# Mutating an antibody Fv against an ArsR-type target

The starting design was an antibody Fv modelled against an HTH arsR-type domain-containing protein from Micrococcales, possibly a single domain of it.

Target sequence: MDTVRIVDLTAIFAALANPKRRRILASLREPERHYQPNPGIDMREMGVCVSQVSAHLGVSAATASQFLAQLRDVGLLTSQRIGKFTYYQRNDQQVQAVADAVQSSI

Starting design: VH: QVQLVESGPGRVKPSQTLSLTCTVSGDSISSVNTKWNWIRQPAGKELEWIGRINYKGITHYNPSLKSRVTISVDRSKNEFSLTLNSVTAADTAVYFCGRAAIINKIDYWGQGTLVTVSS VL: AIQMTQSPSTLSASVGDRVTITCRASQDFKFFRAWYQQKPGKAPKLLIYDASDLQSGVPTRFSGSGSGTEFTLTISSLQPDDFASYYCQQASILSTFGRGTKVEIK

Predicted starting complex, target first:
Amino acid sequence: MDTVRIVDLTAIFAALANPKRRRILASLREPERHYQPNPGIDMREMGVCVSQVSAHLGVSAATASQFLAQLRDVGLLTSQRIGKFTYYQRNDQQVQAVADAVQSSI
Amino acid sequence: QVQLVESGPGRVKPSQTLSLTCTVSGDSISSVNTKWNWIRQPAGKELEWIGRINYKGITHYNPSLKSRVTISVDRSKNEFSLTLNSVTAADTAVYFCGRAAIINKIDYWGQGTLVTVSS
Amino acid sequence: AIQMTQSPSTLSASVGDRVTITCRASQDFKFFRAWYQQKPGKAPKLLIYDASDLQSGVPTRFSGSGSGTEFTLTISSLQPDDFASYYCQQASILSTFGRGTKVEIK
């Protein structure tokens, strides 16, 4: 399934207006350096789940879930379901599209 | 409609390199969360997973083959490829390519191509 | 290394029979499990994923279940189209197929 490529800069800036949400996005460049892997999962390939982000940031599961949803809703993360868990990855194409839009429109 | 088609030589001599290409249509090999697999099956025997490469270029290989196998992508041609070095008769099999869109289960398969290793 | 044991290797059955095929894995990665059907000269077809979820277009007479390191494929009432070989798979970081079960007409 292709990634949504629509760039709404106002929504993007709102999603990034939190240092912890930016830290999630940055950490997912190299998740193996920031997160403890779950058994049977390569985080470079599959990403991280809510509990891993909760532990990494020191926030509640509800807060971590909200942060991940906010980043996904603007396309900066993609997700996939594995059983009952949702795993999130950085969307490098969307991050690049945002960078290009900032450079050309601001 | 997603389609995968294997191509390559049907015969390879012992000690040489087996090279196959899977051409993908109806989907992009760069599509998010996709994984592109090679699997083989000797006549009358079990399926053997060879390895995969995901949309970001991350690879994983069957440990029994890892020293001889390389899987790569050509994004401009929408293809992914298998290279298996130093083949023997034990490498004779039907070779399949396959797509996994969720986790590592394969929902689309090519029709398979027979590769025979013989003198 | 993940070890997979699939039984039986061959099964003779009649149309209408209930058929059960079993796999045992050396580790419990339940949500990374799948079942495939393969007919002679054809590529395998995915039937069951995530242990018990039915792939789109697969008849409801097929079901998957399991606990711990053991998981099963059941065909509730065997049909003529179901005479084929069946393979289990555990596909975490590495993927392993069972040795297959050939379901033959009695």

All structures were predicted, and each mutation's effect on binding was computed from them rather than measured. Numbering is sequential along each chain, with binder residues marked VH or VL.

VH CDR-H1 and CDR-H3 lay against the target's strands, around T78–I82 and Q89, while CDR-H2 met target D42, R44 and E45. VL covered the target's P39–D42 loop and reached across to its I82 and G83. Each round mutated the template, meaning the best design so far.

## Round 1: VH R52V

With VH R52V in CDR-H2, predicted affinity was far lower. The arginine had formed a salt bridge with target E45, on a helix. Valine is short and uncharged, so it could offer no equivalent, and the complex could no longer be modelled reliably.

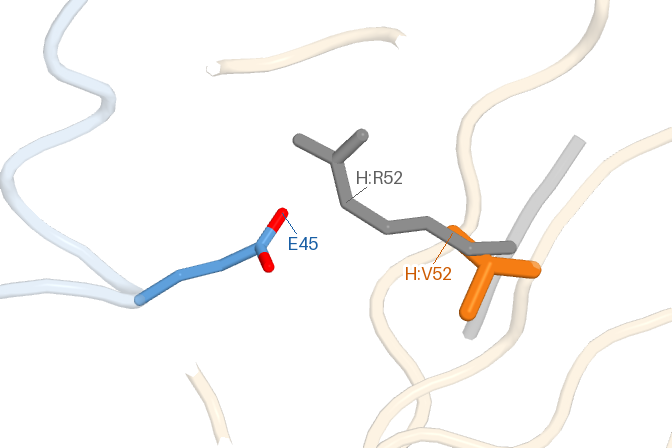
VH R52V beside target E45, with the old side chain gray, the new one orange and target residues blue. Throughout, dashed lines are the polar contacts of just the one model drawn; a bond that most other predictions lack is treated as absent in the text.

## Round 2: VH N33G

VH N33G in CDR-H1 made a much poorer predicted binder. The asparagine had hydrogen-bonded to target Q89 and the S79 backbone while resting against Q80. No dependable binding arrangement emerged with glycine, suggesting that the amide anchored this loop to the target's strands.

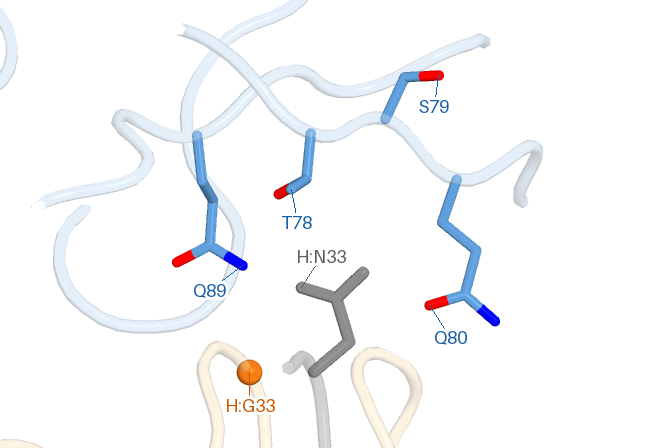
VH N33G with target T78, S79, Q80 and Q89.

## Round 3: VL F31S

The CDR-L1 mutant VL F31S was predicted to bind more weakly. The ring had covered target I82 and G83, whereas serine found no consistent partner, and VL F29 also lost target P39. A small polar group probably could not replace that nonpolar surface.

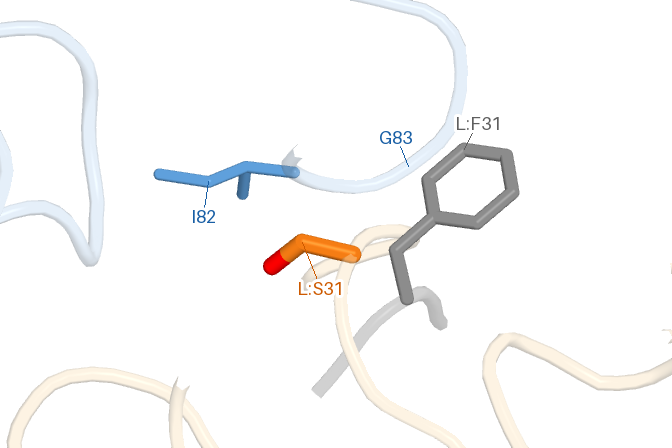
VL F31S with target I82 and G83.

## Round 4: VL F29Q

VL F29Q in CDR-L1 left predicted affinity about level, and the template was kept. Glutamine gave up the ring's contacts with target P39 and G40. Elsewhere, VH V32 and N33 gained hydrogen bonds to target Q89 and T78 respectively, while losses included the VH Y55 bond to target Q89. These changes may have cancelled out.

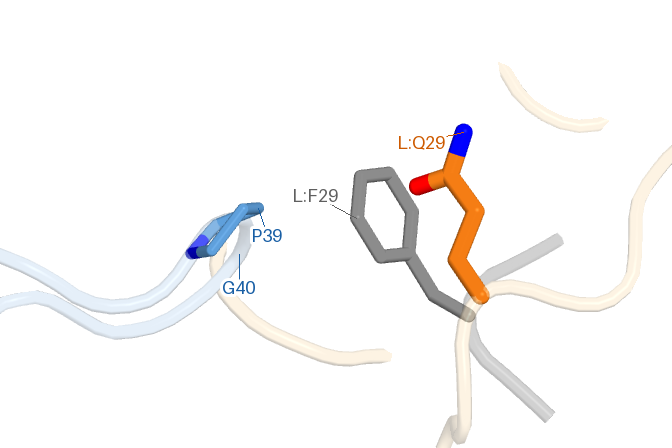
VL F29Q with target P39 and G40.

## Round 5: VH I58T

Predicted affinity dropped sharply with VH I58T in CDR-H2. Isoleucine had leaned on target R44; with threonine, the Fv's placement became uncertain. The smaller, more polar side chain may have served poorly against arginine's aliphatic stem, though that contact hardly explained so large an effect.

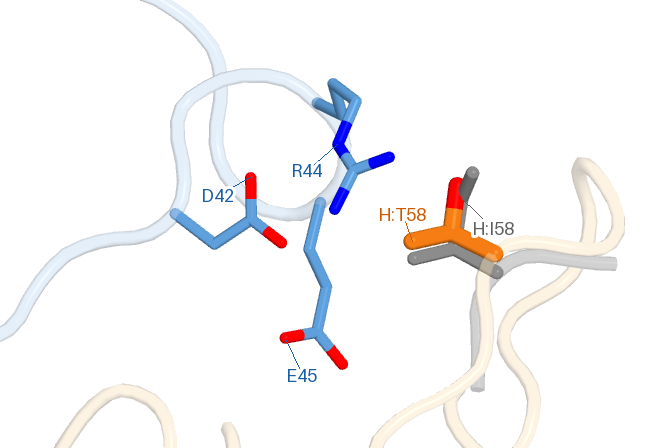
VH I58T with target D42, R44 and E45.

## Round 6: VL F31L

VL F31L was a poorer predicted binder. Leucine only grazed target G40, leaving the ring's place on I82 and G83. VL D50 gained a hydrogen bond to the target G83 backbone, but VH N33 lost target Q80 and VL F32 lost target I41. Taken with serine, this suggested that the ring's size and shape mattered beyond hydrophobicity.

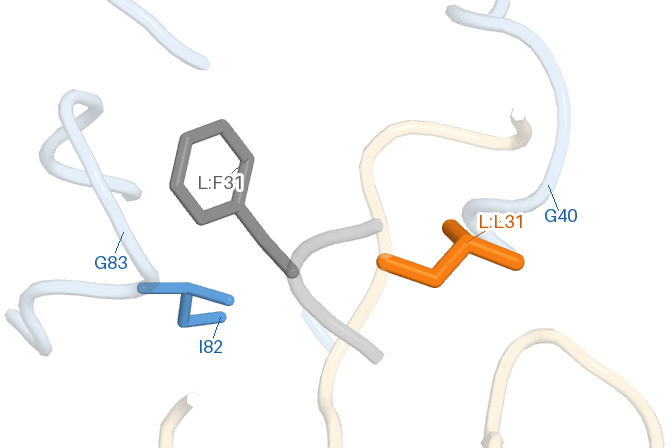
VL F31L with target G40, I82 and G83.

## Round 7: VL D50F

VL D50F in CDR-L2 lowered predicted affinity. Aspartate had just brushed target G83. The new ring settled on target I82, while VL F32 lost that residue and VL F31 traded target G83 for I41. The added aromatic seemed to compete with those already present.

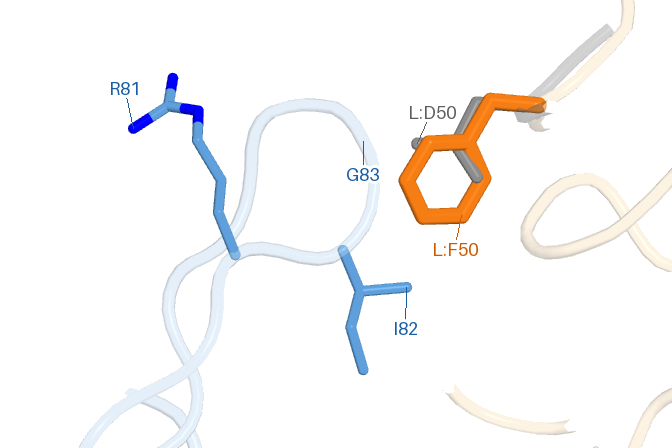
VL D50F with target R81, I82 and G83.

## Round 8: VL I93G

With VL I93G in CDR-L3, the Fv was predicted to bind far more weakly. Isoleucine had lain along target G40, I41 and D42, with a backbone-to-backbone hydrogen bond to G40. Glycine gave no trustworthy complex. It could in principle make the same bond, so the side chain probably held the loops together.

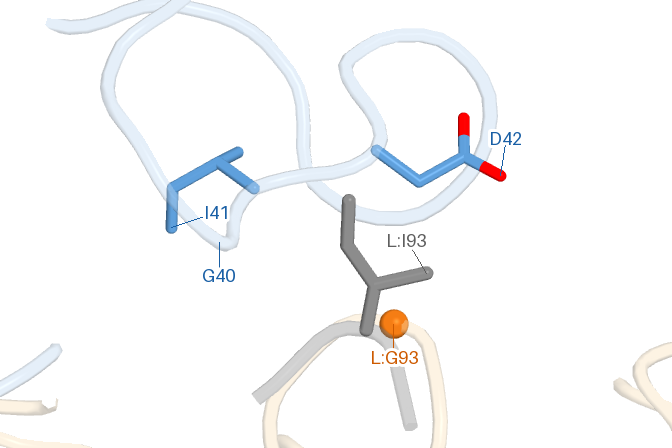
VL I93G with target G40, I41 and D42.

## Round 9: VH I103Y

VH I103Y in CDR-H3 was predicted to bind about as well as the template and was not adopted. Tyrosine preserved the contact with target I82 and added a hydrogen bond to the G83 backbone. The cost of burying a polar group may have offset that bond.

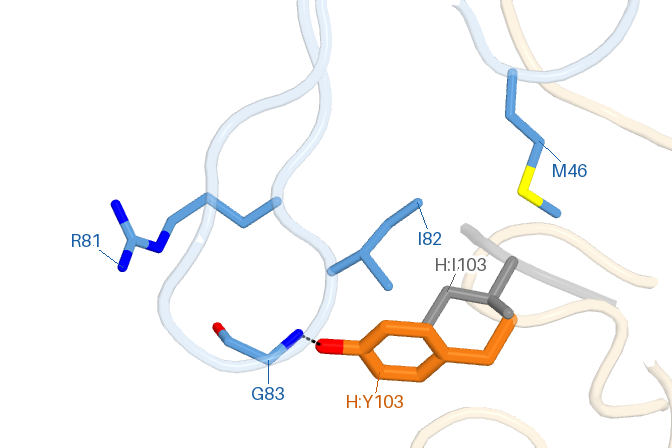
VH I103Y with target M46, R81, I82 and G83.

## Round 10: VH R52Y

Predicted affinity was lower with VH R52Y. Tyrosine touched target E45 and hydrogen-bonded to it, as VH N54 now did too, but the salt bridge was gone. CDR-H1 also lost packing against target E45, T78 and Q80. A neutral donor appeared to replace arginine only partly, though better than valine had.

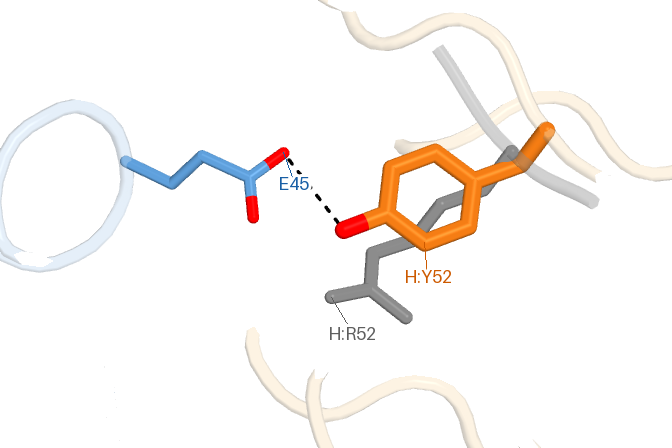
VH R52Y with target E45.

## Round 11: VH I103G

VH I103G gave a better predicted binder and became the template. Side-chain contact with target I82 gave way to a hydrogen bond from the glycine backbone to target Q80, and VL F31 reached target F85. Removing bulk probably let CDR-H3 approach the strand more closely.

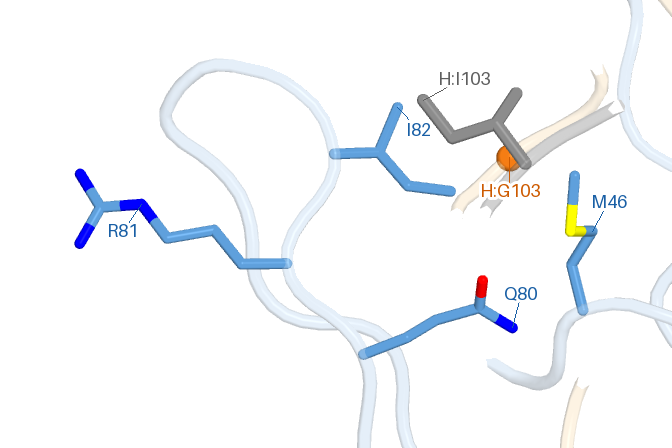
VH I103G with target M46, Q80, R81 and I82.

## Round 12: VH I58W

On this template, VH I58W was predicted to bind more weakly. Tryptophan still met target R44, and VH H60 gained target E45, but VH K56 lost its hydrogen bond to target Q89 and VL F31 left target F85. The large ring may have shifted the whole Fv. With the threonine result, this pointed to a medium-sized hydrophobe here.

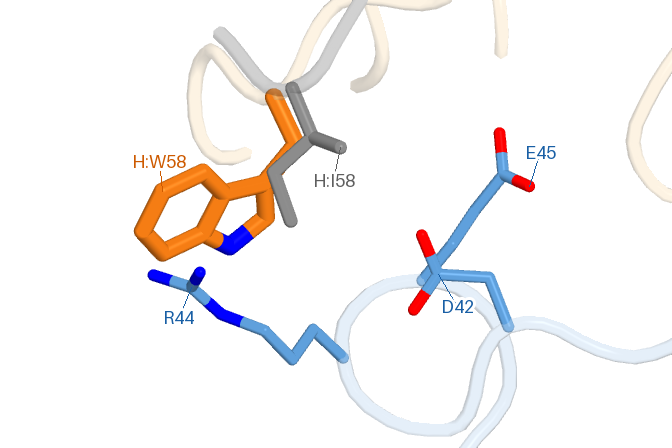
VH I58W with target D42, R44 and E45.

## Round 13: VH I102Q

Predicted affinity was higher with VH I102Q in CDR-H3, which was carried forward. Isoleucine had scarcely reached target Q80 and R81. Glutamine lay against the former and hydrogen-bonded to the backbone of the latter, so an amide apparently suited this polar stretch of strand.

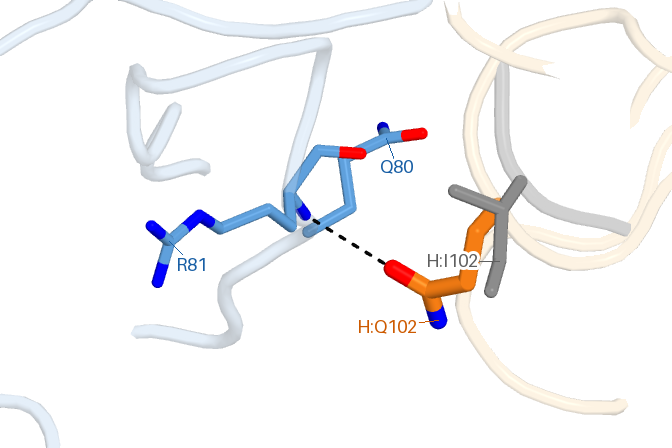
VH I102Q with target Q80 and R81.

## Round 14: VH G103L

VH G103L produced a poorer predicted binder, so glycine stayed. Leucine regained target I82 but gave up the backbone bond to target Q80. VH K35 also lost target M46 and Q80, and VH N54 lost target E45. As with isoleucine and tyrosine, touching target I82 seemed worth less than the approach glycine allowed.

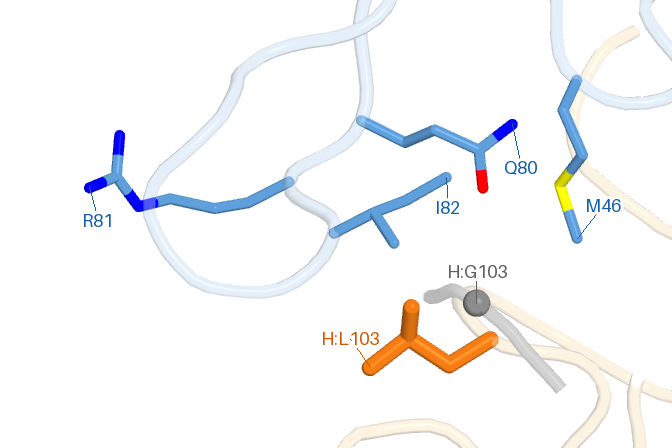
VH G103L with target M46, Q80, R81 and I82.

## Round 15: VH V32I

The CDR-H1 mutant VH V32I was predicted to bind more tightly and became the template. Valine had rested on target T3 and T78. Isoleucine instead met target Q89 and N91, with its backbone hydrogen-bonded to target D2 and Q89, while VH Y55 and K56 lost their bonds to target Q89. VH N54 exchanged target E45 for a bond to the R44 backbone, and VL F32 gained target G40. The extra carbon may have reseated the loop.

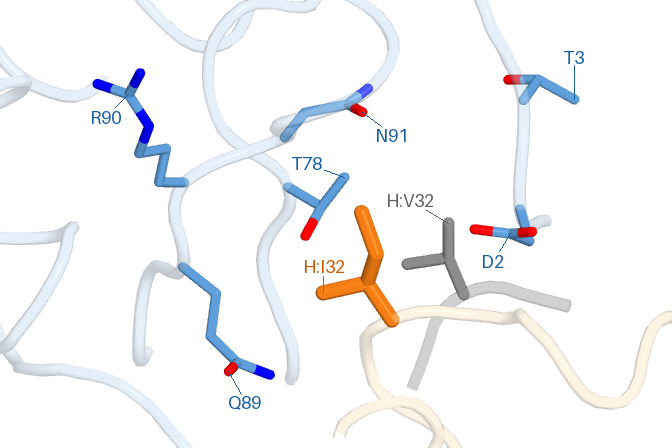
VH V32I with target D2, T3, T78, Q89, R90 and N91.

## Round 16: VH S31E

VH S31E in CDR-H1 made little difference to predicted affinity and was not retained. Serine had skimmed target D2, and glutamate made only glancing contact with target D2 and T3. VL F29 gained target G40, while VH N54 lost its bond to target R44. The position was probably too peripheral for the charge to matter.

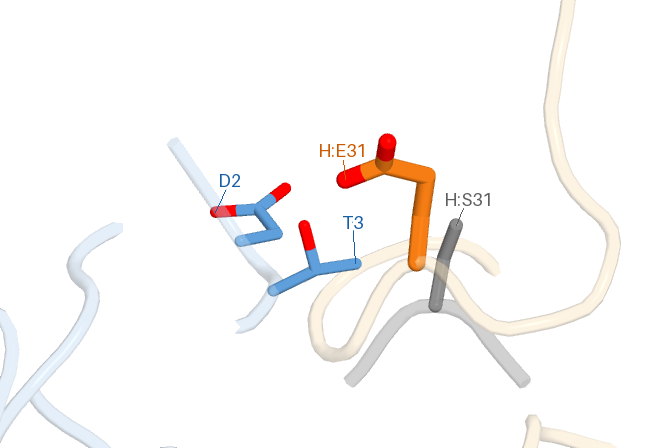
VH S31E with target D2 and T3.

## The final design

The best design carried VH V32I/I102Q/I103G, with VL unchanged. It was predicted to bind far more tightly than the start, and its interface was modelled with confidence.

Final sequence: VH: QVQLVESGPGRVKPSQTLSLTCTVSGDSISSINTKWNWIRQPAGKELEWIGRINYKGITHYNPSLKSRVTISVDRSKNEFSLTLNSVTAADTAVYFCGRAAQGNKIDYWGQGTLVTVSS VL: AIQMTQSPSTLSASVGDRVTITCRASQDFKFFRAWYQQKPGKAPKLLIYDASDLQSGVPTRFSGSGSGTEFTLTISSLQPDDFASYYCQQASILSTFGRGTKVEIK

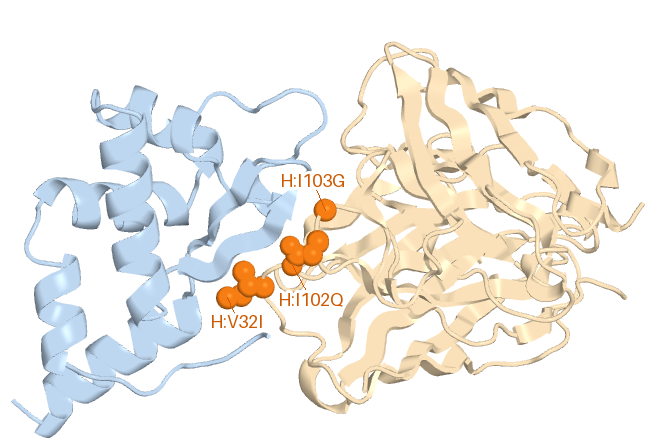
The final complex, with the target pale blue, the binder pale orange and the side chains that differ from the start as orange spheres.

## What this target wants from a binder

Along the target's strands, the predictions favored close hydrogen bonding. That meant asparagine at VH 33 for target T78, S79 and Q89, glutamine at VH 102 for the target R81 backbone, and glycine at VH 103 for target Q80. Isoleucine at VH 32 combined backbone bonds with packing on target Q89 and N91.

At the target's helix, they favored arginine at VH 52 opposite E45 and isoleucine at VH 58 against R44. The target's loops were best served by nonpolar cover: isoleucine at VL 93 along G40–D42, and phenylalanine at VL 31 over G83 and nearby F85.

VL 29 and VH 31 each tolerated the polar replacement tried. The predictions disfavored shrinking the anchors at VH 33, VH 58, VL 31 and VL 93, removing the charge at VH 52, and adding bulk at VH 58, VH 103 or VL 50, where local packing came with lost contacts elsewhere.